# Editing a nanobody against a flavin reductase family protein

The target is a flavin reductase family protein from Pseudomonadota: MSLDTRDFRRALGTFATGVTVVTSRGPGGEPLGVTANSFNSVSLDPPLVLFSLDRGAYSLKAFEAAGVFAINILSERQRHLSEGFARSRSDKWRNVAYEVWDTGAPILTDSLASFECLTHSTHDGGDHVIFVGRVQRLRYSEEGLPLLYFRGGYCALGQTE

The starting nanobody is: QVQLQESGGGLVQAGDSLRLSCTTSGSDLYLYTMGWFRQAPGEEREFGASIGDNGYTKYADSVKGRFTISRDNAKNTVYLQMNSLKAEDTAVYYCAAAGEFSSIYFGPPEYWGQGTQVTVSS

Predicted complex (target, then binder):
Amino acid sequence: MSLDTRDFRRALGTFATGVTVVTSRGPGGEPLGVTANSFNSVSLDPPLVLFSLDRGAYSLKAFEAAGVFAINILSERQRHLSEGFARSRSDKWRNVAYEVWDTGAPILTDSLASFECLTHSTHDGGDHVIFVGRVQRLRYSEEGLPLLYFRGGYCALGQTE
Amino acid sequence: QVQLQESGGGLVQAGDSLRLSCTTSGSDLYLYTMGWFRQAPGEEREFGASIGDNGYTKYADSVKGRFTISRDNAKNTVYLQMNSLKAEDTAVYYCAAAGEFSSIYFGPPEYWGQGTQVTVSS
């Protein structure tokens, strides 16, 4: 007997998350990016974060080979970036503003936060690969509101107390 | 824009095999994860199988071992080989294309075909 996959997804969806675009560089230096809501913190010492990537993802082998990635936490004004990196490949990077720090991974402009990582380790996550990154550089904004994902849809943060 | 067209459905008897095809048109399809979903009368559409551009496959437990998904990018075609069919496999089968999204919380595919009916009589 196995879990009903629909029930499992619905249960997972009750955990509201931010939305990230995880970026890296391909073997020719080309930018890579994928929308993810699997970001989480791992450790303060050493400073570690993680995300997971579907084993069917086009860019999986490139992310594995790069040895680097950056996590860009999106603001509510950046839903278009989430959709662009989630659904369409053509022109993914057209009109996307970013800078490059030490690894070659794009650091998206105006993100709420960006974490530039060296890949610390990868782990089998069933139909995903878990990437653990050691953060070597970061930037964050003290202003702005997050893009949120809840029950399969984007939403906005309500009034804060 | 991606357009998807299924073919190969029909009426078969339990134990038979059937091969569905999904032909795609539009640009840049090779970046999509392709899949087959199905919907029995009165039920929600449910995941059956998927295949990434890199060839990685996933299957729902109900079809694992009996169904095989494959893709031929040169022909812009995705196939679902269905063996050992059962009455409970009766459904409309939909081809779907999904962009690259980390899938711990699986979002819906961006593009859907019109569906092809598979009916399995006992």
């Amino acid at each position: 007997m196995s879990l009903d996959t629909r029930d499992f997804r619905r249960a997972l969806g009750t955990f509201a998350t931010g939305v990230t675009v995880v970026t890296s560089r391909g073997p020719g230096g080309e930018p890579l990016g994928v929308t993810a809501n699997s970001f989480n913190s791992v450790s303060l010492d050493p400073p570690l974060v993680l995300f997971s990537l579907d084993r069917g993802a086009y860019s999986l082998k490139a992310f594995e080979a790069a040895g680097v990635f950056a996590i860009n936490i999106l603001s509510e004004r950046q839903r278009h970036l989430s959709e662009g990196f989630a659904r369409s490949r053509s022109d993914k990077w057209r009109n996307v503003a970013y800078e490059v720090w030490d690894t070659g991974a794009p650091i998206l402009t105006d993100s709420l936060a960006s974490f530039e990582c060296l890949t610390h380790s990868t782990h089998d996550g069933g139909d995903h690969v878990i990437f653990v990154g050691r953060v070597q550089r970061l930037r964050y904004s003290e202003e702005g509101l997050p893009l949120l994902y809840f029950r399969g849809g984007y939403c906005a943060l309500g009034q804060t107390e | 824009q991606v357009q998807l067209q299924e073919s190969g459905g029909g009426l078969v008897q339990a134990g038979d095999s059937l091969r569905l095809s999904c032909t795609t048109s539009g640009s840049d399809l090779y970046l999509y994860t392709m899949g087959w979903f199905r919907q029995a009368p009165g039920e929600e559409r449910e995941f059956g199988a998927s295949i990434g551009d890199n060839g990685y496959t996933k299957y729902a437990d109900s079809v694992k071992g009996r169904f095989t998904i494959s893709r031929d990018n040169a022909k812009n075609t995705v196939y679902l080989q269905m063996n050992s069919l059962k009455a409970e496999d009766t459904a409309v089968y939909y081809c779907a294309a999904a962009g690259e999204f980390s899938s711990i919380y699986f979002g819906p595919p961006e593009y859907w075909g019109q569906g092809t009916q598979v009916t399995v009589s006992s």

All structures and binding outcomes here are computed predictions, and none has been measured.

## p.Leu31Gln/p.Asn54Ile/p.Ser103Asp

Does p.Leu31Gln/p.Asn54Ile/p.Ser103Asp cost us any binding? Yes, predicted binding falls sharply, so the starting design remains the incumbent, our best so far.

Binder Leu31 originally rests against target Tyr58 and Arg89, binder Asn54 hydrogen-bonds to the backbone of target Arg55, and binder Ser103 grazes target His128. The variant cannot be placed reliably, and no single edit can be blamed.

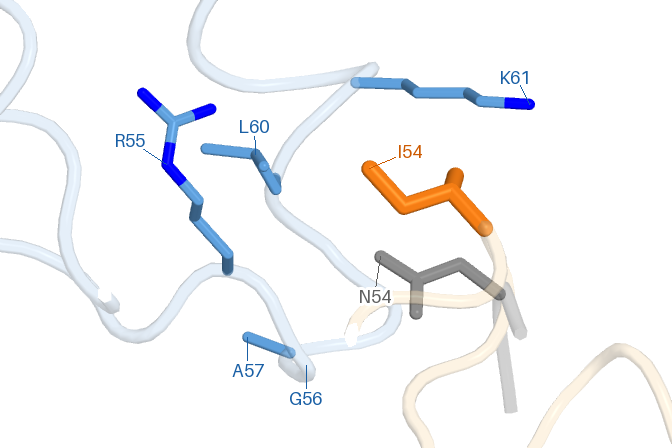
The p.Asn54Ile site, with the old side chain gray, the new one orange, and target residues including Arg55 and Gly56 blue. The close-ups each come from a single predicted structure, whose polar contacts are dashed; a bond that most other predictions lack is treated as absent in the text.

## p.Ile104Asn/p.Tyr105Pro

Does p.Ile104Asn/p.Tyr105Pro make a better or a worse binder? A worse one, by prediction.

In the incumbent, Ile104 touches target His128, while Tyr105 spreads across target Arg9, Leu12, Gly13, Tyr149 and Gly152. Losing that packing may hurt in this background, though the new contacts are uncertain.

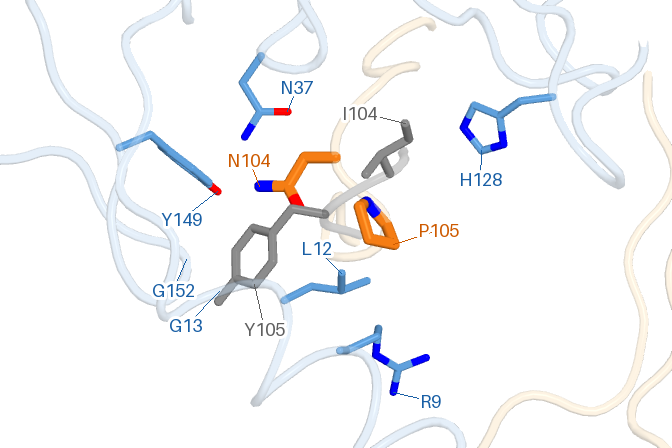
The p.Ile104Asn/p.Tyr105Pro sites with target Arg9, Leu12 and His128.

## p.Leu31Arg/p.Tyr105Pro/p.Pro108Asp

Is binding worse or better with p.Leu31Arg/p.Tyr105Pro/p.Pro108Asp? Far better, the prediction says, and this becomes the incumbent.

Binder Arg31 keeps leucine's contacts, adds target Ser88 and Ser90, and hydrogen-bonds with Ser88. Nearby, binder Asp28 gains packing against target Arg89 and hydrogen bonds to Ser90. Binder Pro105 retains only target Leu12, and binder position 108 has no steady contact before or after. Arginine's long, polar side chain plausibly suits this target loop, although the step does not isolate it.

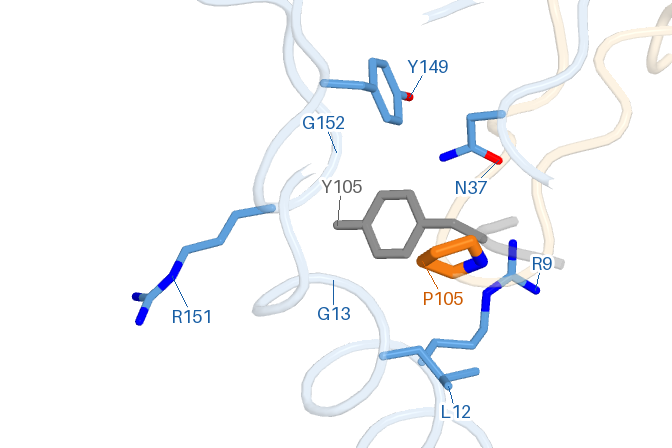
The p.Tyr105Pro site with target Arg9, Leu12 and Tyr149.

## p.Arg31Lys/p.Glu100Ile

Do we give up any binding with p.Arg31Lys/p.Glu100Ile? Yes, the predicted loss is large.

Binder Glu100 forms a salt bridge with target Lys92 and hydrogen-bonds to target Tyr58 and Ser59. Isoleucine's side chain can do neither, and lysine offers fewer hydrogen-bonding options than arginine. Either edit could explain why no dependable arrangement emerges.

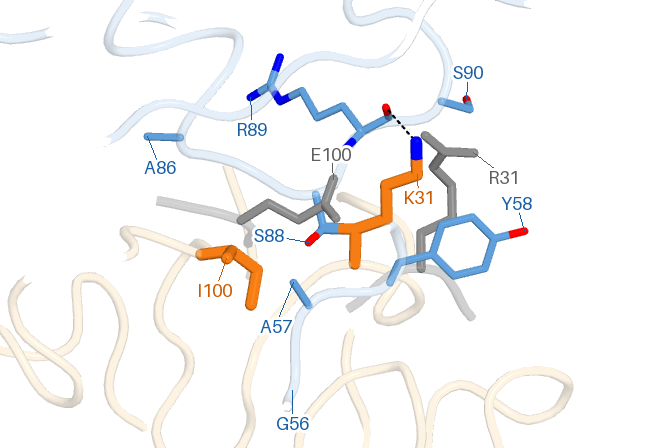
The p.Arg31Lys/p.Glu100Ile sites with target Tyr58, Ala86 and Ser88.

## p.Tyr56Ala/p.Gly99Gln

Would you expect a stronger or weaker binder from p.Tyr56Ala/p.Gly99Gln? A much weaker one is predicted, with its placement unresolved.

Alanine removes the binder ring lying against target Arg55, Gly56 and Asp127. Binder Gly99 just brushes target Ala86 through Ser88, where glutamine may lack room.

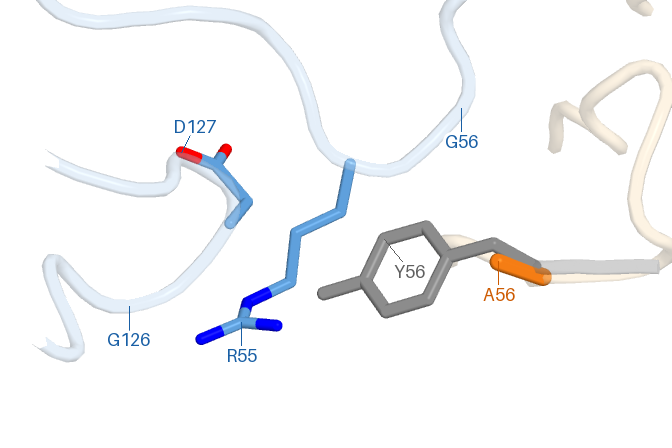
The p.Tyr56Ala edit overlaid on the incumbent's pose, with target Arg55, Gly56 and Asp127.

## p.Tyr32Arg/p.Phe106Ile/p.Gly107Glu

Which way does binding move with p.Tyr32Arg/p.Phe106Ile/p.Gly107Glu? Steeply down, as modelled.

The incumbent's Tyr32 contacts target Ser88, its Phe106 meets target Arg9 and Gly152, and its Gly107 backbone bonds to Arg9. Glutamate near that arginine sounds attractive, but the combination yields no trustworthy structure to show such a pairing.

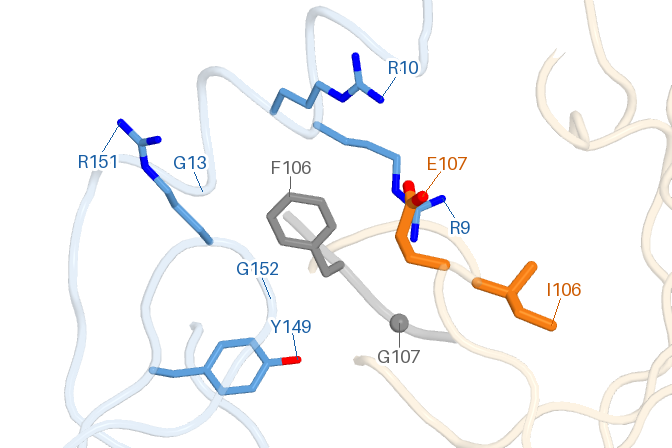
The p.Phe106Ile/p.Gly107Glu edits overlaid on the incumbent's pose, with target Arg9 and Gly152.

## p.Arg31Phe/p.Pro105Trp

Does p.Arg31Phe/p.Pro105Trp carry a cost? Yes, a heavy one in predicted binding.

Binder Phe31 still touches target Tyr58 and Ser88, but loses Arg89, Ser90 and the bond to Ser88's backbone. Binder Asp28 also lets go of that loop. Despite its bulk, binder Trp105 reaches only target Leu12, as proline does. The thinner polar network seems the likelier cause.

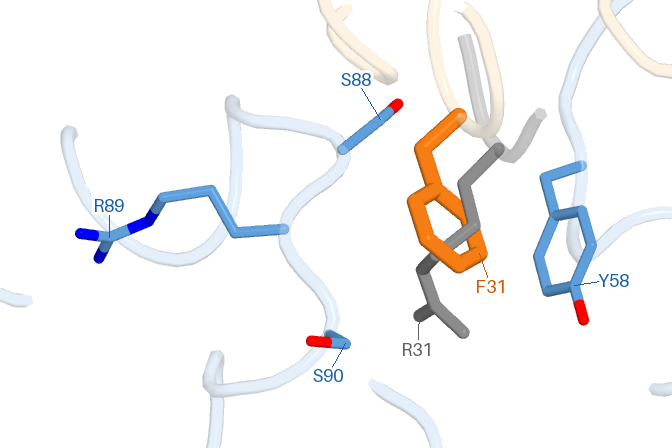
The p.Arg31Phe site with target Tyr58, Ser88, Arg89 and Ser90.

## p.Tyr32Gln/p.Phe101Leu/p.Ser102Arg

Is the binder better or worse for p.Tyr32Gln/p.Phe101Leu/p.Ser102Arg? Far worse, by computation, and without a reliable bound position.

The binder gives up the Tyr32 ring at target Ser88 and the Phe101 ring at target Thr35, Ala36, Ala86 and Tyr149. Binder Ser102 bonds to the backbones of target Thr35 and Ser52, close quarters that arginine may crowd.

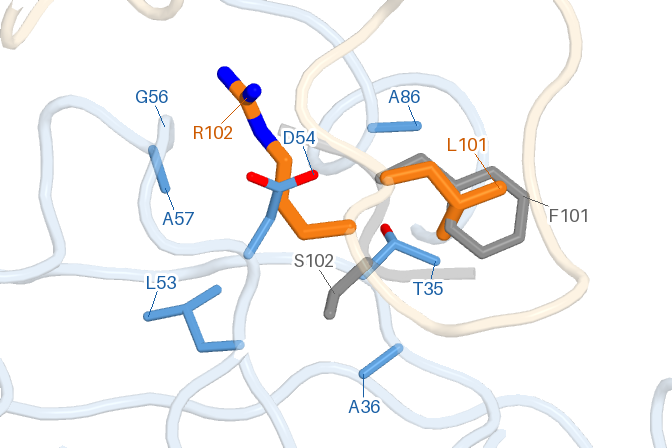
The p.Phe101Leu/p.Ser102Arg sites with target Thr35, Ala36 and Ala86.

## p.Ser103Gly/p.Ile104Asn

Does binding get worse or better with p.Ser103Gly/p.Ile104Asn? Better, in the prediction, and both edits join the incumbent.

Binder Gly103 skims target Asn37, as serine does, plus Ser38, Ser52 and His128. Binder Asn104 gives up isoleucine's packing against target His128 and only grazes Asn37. These contacts do not explain the gain. Notice that the binder now carries Asn104 and Pro105, the pair rejected earlier, so their effect appears to depend on the surrounding sequence.

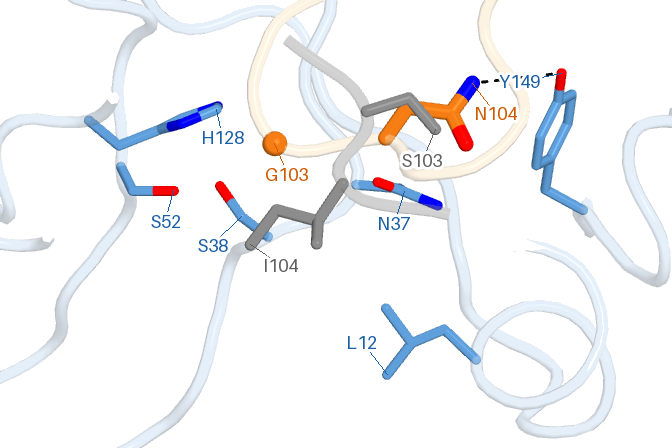
The p.Ser103Gly/p.Ile104Asn sites with target Asn37, Ser38 and His128.

## p.Gly52Ser/p.Glu110Arg

Is any binding lost with p.Gly52Ser/p.Glu110Arg? Yes, a great deal is expected to go.

Binder Glu110 forms a salt bridge with target Arg87, so reversing its charge probably brings repulsion. Serine also adds bulk where binder Gly52 brushes target Gly56. The variant's geometry is too uncertain to confirm either effect.

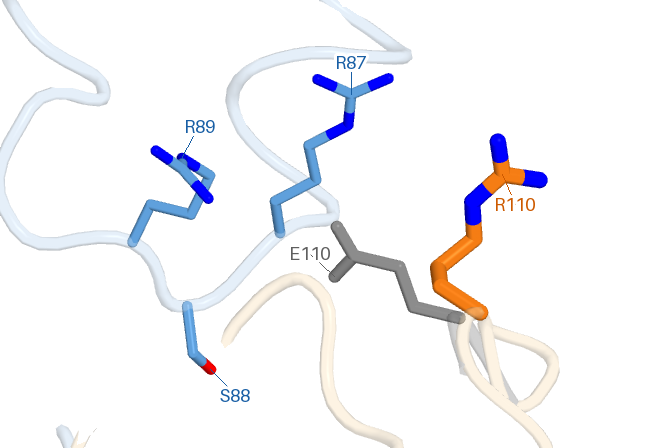
The p.Glu110Arg edit overlaid on the incumbent's pose, with target Arg87, Ser88 and Arg89.

## p.Gly52Lys/p.Ser102Arg

Does p.Gly52Lys/p.Ser102Arg strengthen or weaken the binder? It weakens predicted binding greatly, leaving no convincing fit.

Binder Gly52 lies beside target Gly56, while binder Ser102 now bonds to the backbones of target Thr35 and Asp54. Long, positive side chains may be hard to accommodate here. Arg102 has appeared in two large losses, though never alone.

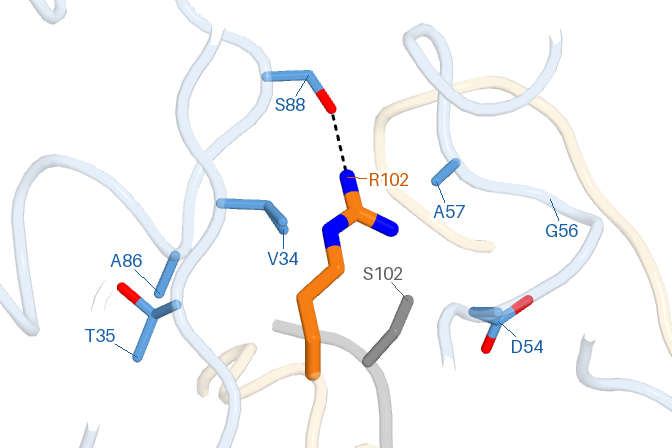
The p.Ser102Arg site with target Val34, Thr35 and Asp54.

## p.Tyr30Ile/p.Asn54Phe

Will binding fall or rise with p.Tyr30Ile/p.Asn54Phe? It is predicted to fall a long way.

Binder Tyr30 leans on target Tyr58, and binder Asn54 bonds to the backbone of target Arg55. The new contacts cannot be established, but both hydrophobic replacements of Asn54 accompany large losses, suggesting that its polar amide matters.

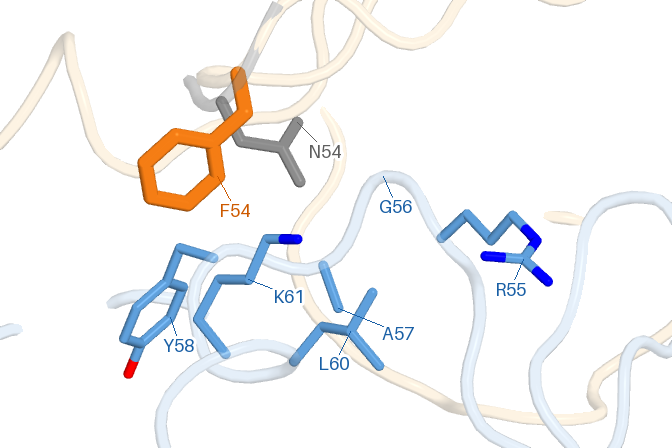
The p.Asn54Phe site with target Arg55, Gly56 and Tyr58.

## p.Ser102His/p.Phe106Leu

Does p.Ser102His/p.Phe106Leu cost us anything? Yes, computed binding declines.

Binder His102 loses serine's bond to target Asp54 but adds target Val34, Ala57 and a backbone bond with Asn37. Binder Leu106 keeps target Arg9 and adds Arg151 and Gly152. However, binder Asp28 again releases target Arg89 and Ser90, which may outweigh these local gains.

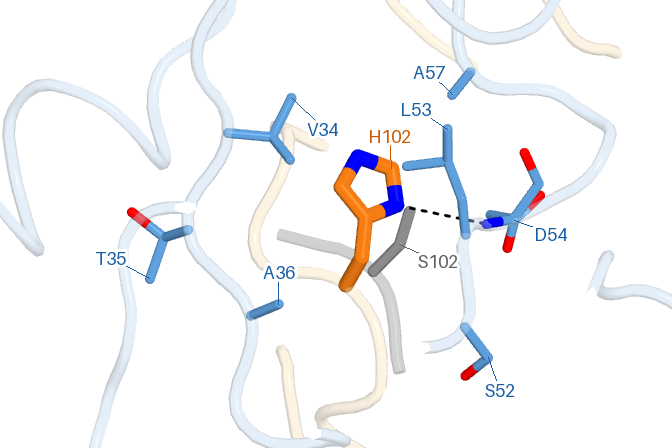
The p.Ser102His site with target Val34, Thr35, Leu53 and Ala57.

## p.Gly99Trp/p.Glu100Gln

Do we get a better or a worse binder from p.Gly99Trp/p.Glu100Gln? A far worse one is predicted, with no settled placement.

Glutamine keeps roughly the shape of binder Glu100 but lacks the charge that pairs with target Lys92. Tryptophan may also crowd target Ala86 through Ser88, so charge and bulk cannot be separated here.

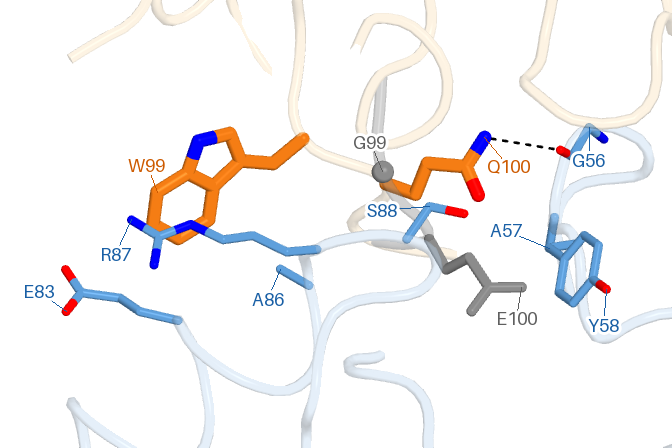
The p.Gly99Trp/p.Glu100Gln sites with target Tyr58, Ala86 and Arg87.

## p.Phe101His/p.Ser102Gly

Is binding worse or better after p.Phe101His/p.Ser102Gly? Better, as modelled, and this variant becomes the incumbent.

Binder His101 trades phenylalanine's broad packing, including target Thr35 and Tyr149, for packing and a backbone hydrogen bond with target Asp54. Binder Gly102 drops target Leu53 and Asp54 but pairs with the backbones of both Thr35 and Asn37. Elsewhere, binder Tyr32 bonds to target Ser88, binder Asn104 bonds to target Arg9, and binder Arg31 no longer sits near the like charge of target Lys92. The loop may be settling into a better fit, though neither edit earns sole credit.

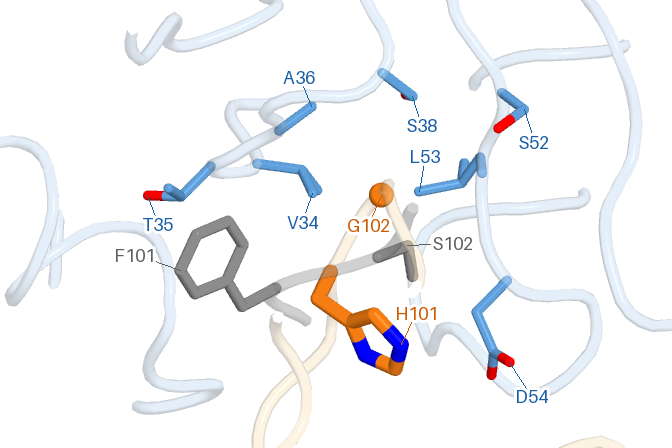
The p.Phe101His/p.Ser102Gly sites with target Thr35, Ala36 and Asp54.

## p.Tyr32Glu/p.Lys58Asn/p.His101Phe

Do we sacrifice binding with p.Tyr32Glu/p.Lys58Asn/p.His101Phe? Yes, predicted binding drops severely, and the incumbent stays.

Asparagine cannot reproduce binder Lys58's salt bridges with target Asp54 and Asp127. The other edits alter the binder's partners for target Ser88 and Asp54. Since earlier incumbents tolerate Phe101, the charge changes are plausible causes, but there is no reliable complex to check.

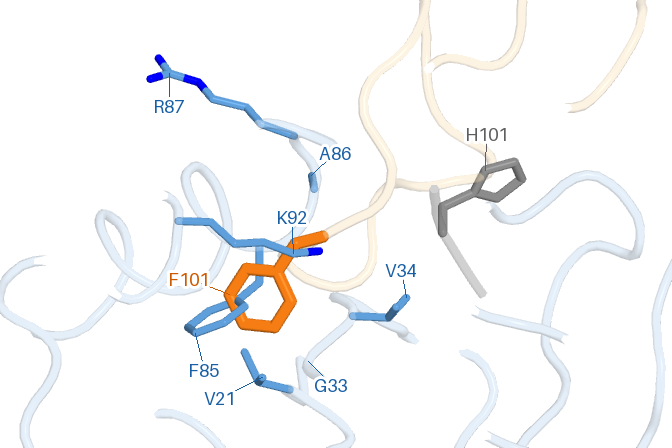
The p.His101Phe edit overlaid on the incumbent's pose, with target Val34, Phe85 and Ala86.

## What this target wants from a binder

The best design carries p.Leu31Arg/p.Phe101His/p.Ser102Gly/p.Ser103Gly/p.Ile104Asn/p.Tyr105Pro/p.Pro108Asp and is predicted to bind far better than the start: QVQLQESGGGLVQAGDSLRLSCTTSGSDLYRYTMGWFRQAPGEEREFGASIGDNGYTKYADSVKGRFTISRDNAKNTVYLQMNSLKAEDTAVYYCAAAGEHGGNPFGDPEYWGQGTQVTVSS

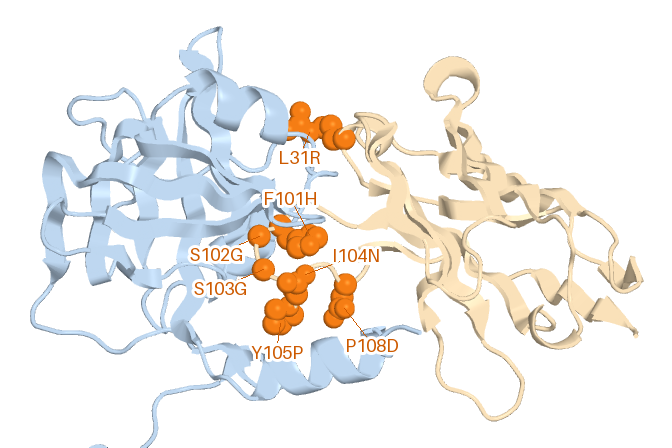
The final complex, with the target pale blue, the binder pale orange and the changed side chains as orange spheres.

The predictions favor a polar grip on target Ser88 through Ser90, supplied by binder Asp28, Arg31 and Tyr32, with binder Tyr30 and Tyr56 laying rings along target Arg55 through Tyr58. They also favor complementary charges: binder Lys58 with target Asp54 and Asp127, binder Glu100 with target Lys92, and binder Glu110 with target Arg87.

At binder positions 101 to 103, they favor histidine followed by two glycines, all hydrogen-bonding through the backbone. In the final model, binder Pro105 and Phe106 provide nonpolar packing against target Tyr149, and binder Asp108 pairs with target Arg9.

They disfavor combinations that remove or reverse the binder's paired charges, make its position 54 hydrophobic, enlarge its positions 52, 99 or 102, or detach its Asp28. Because every step combines edits, each preference at a single position remains an inference.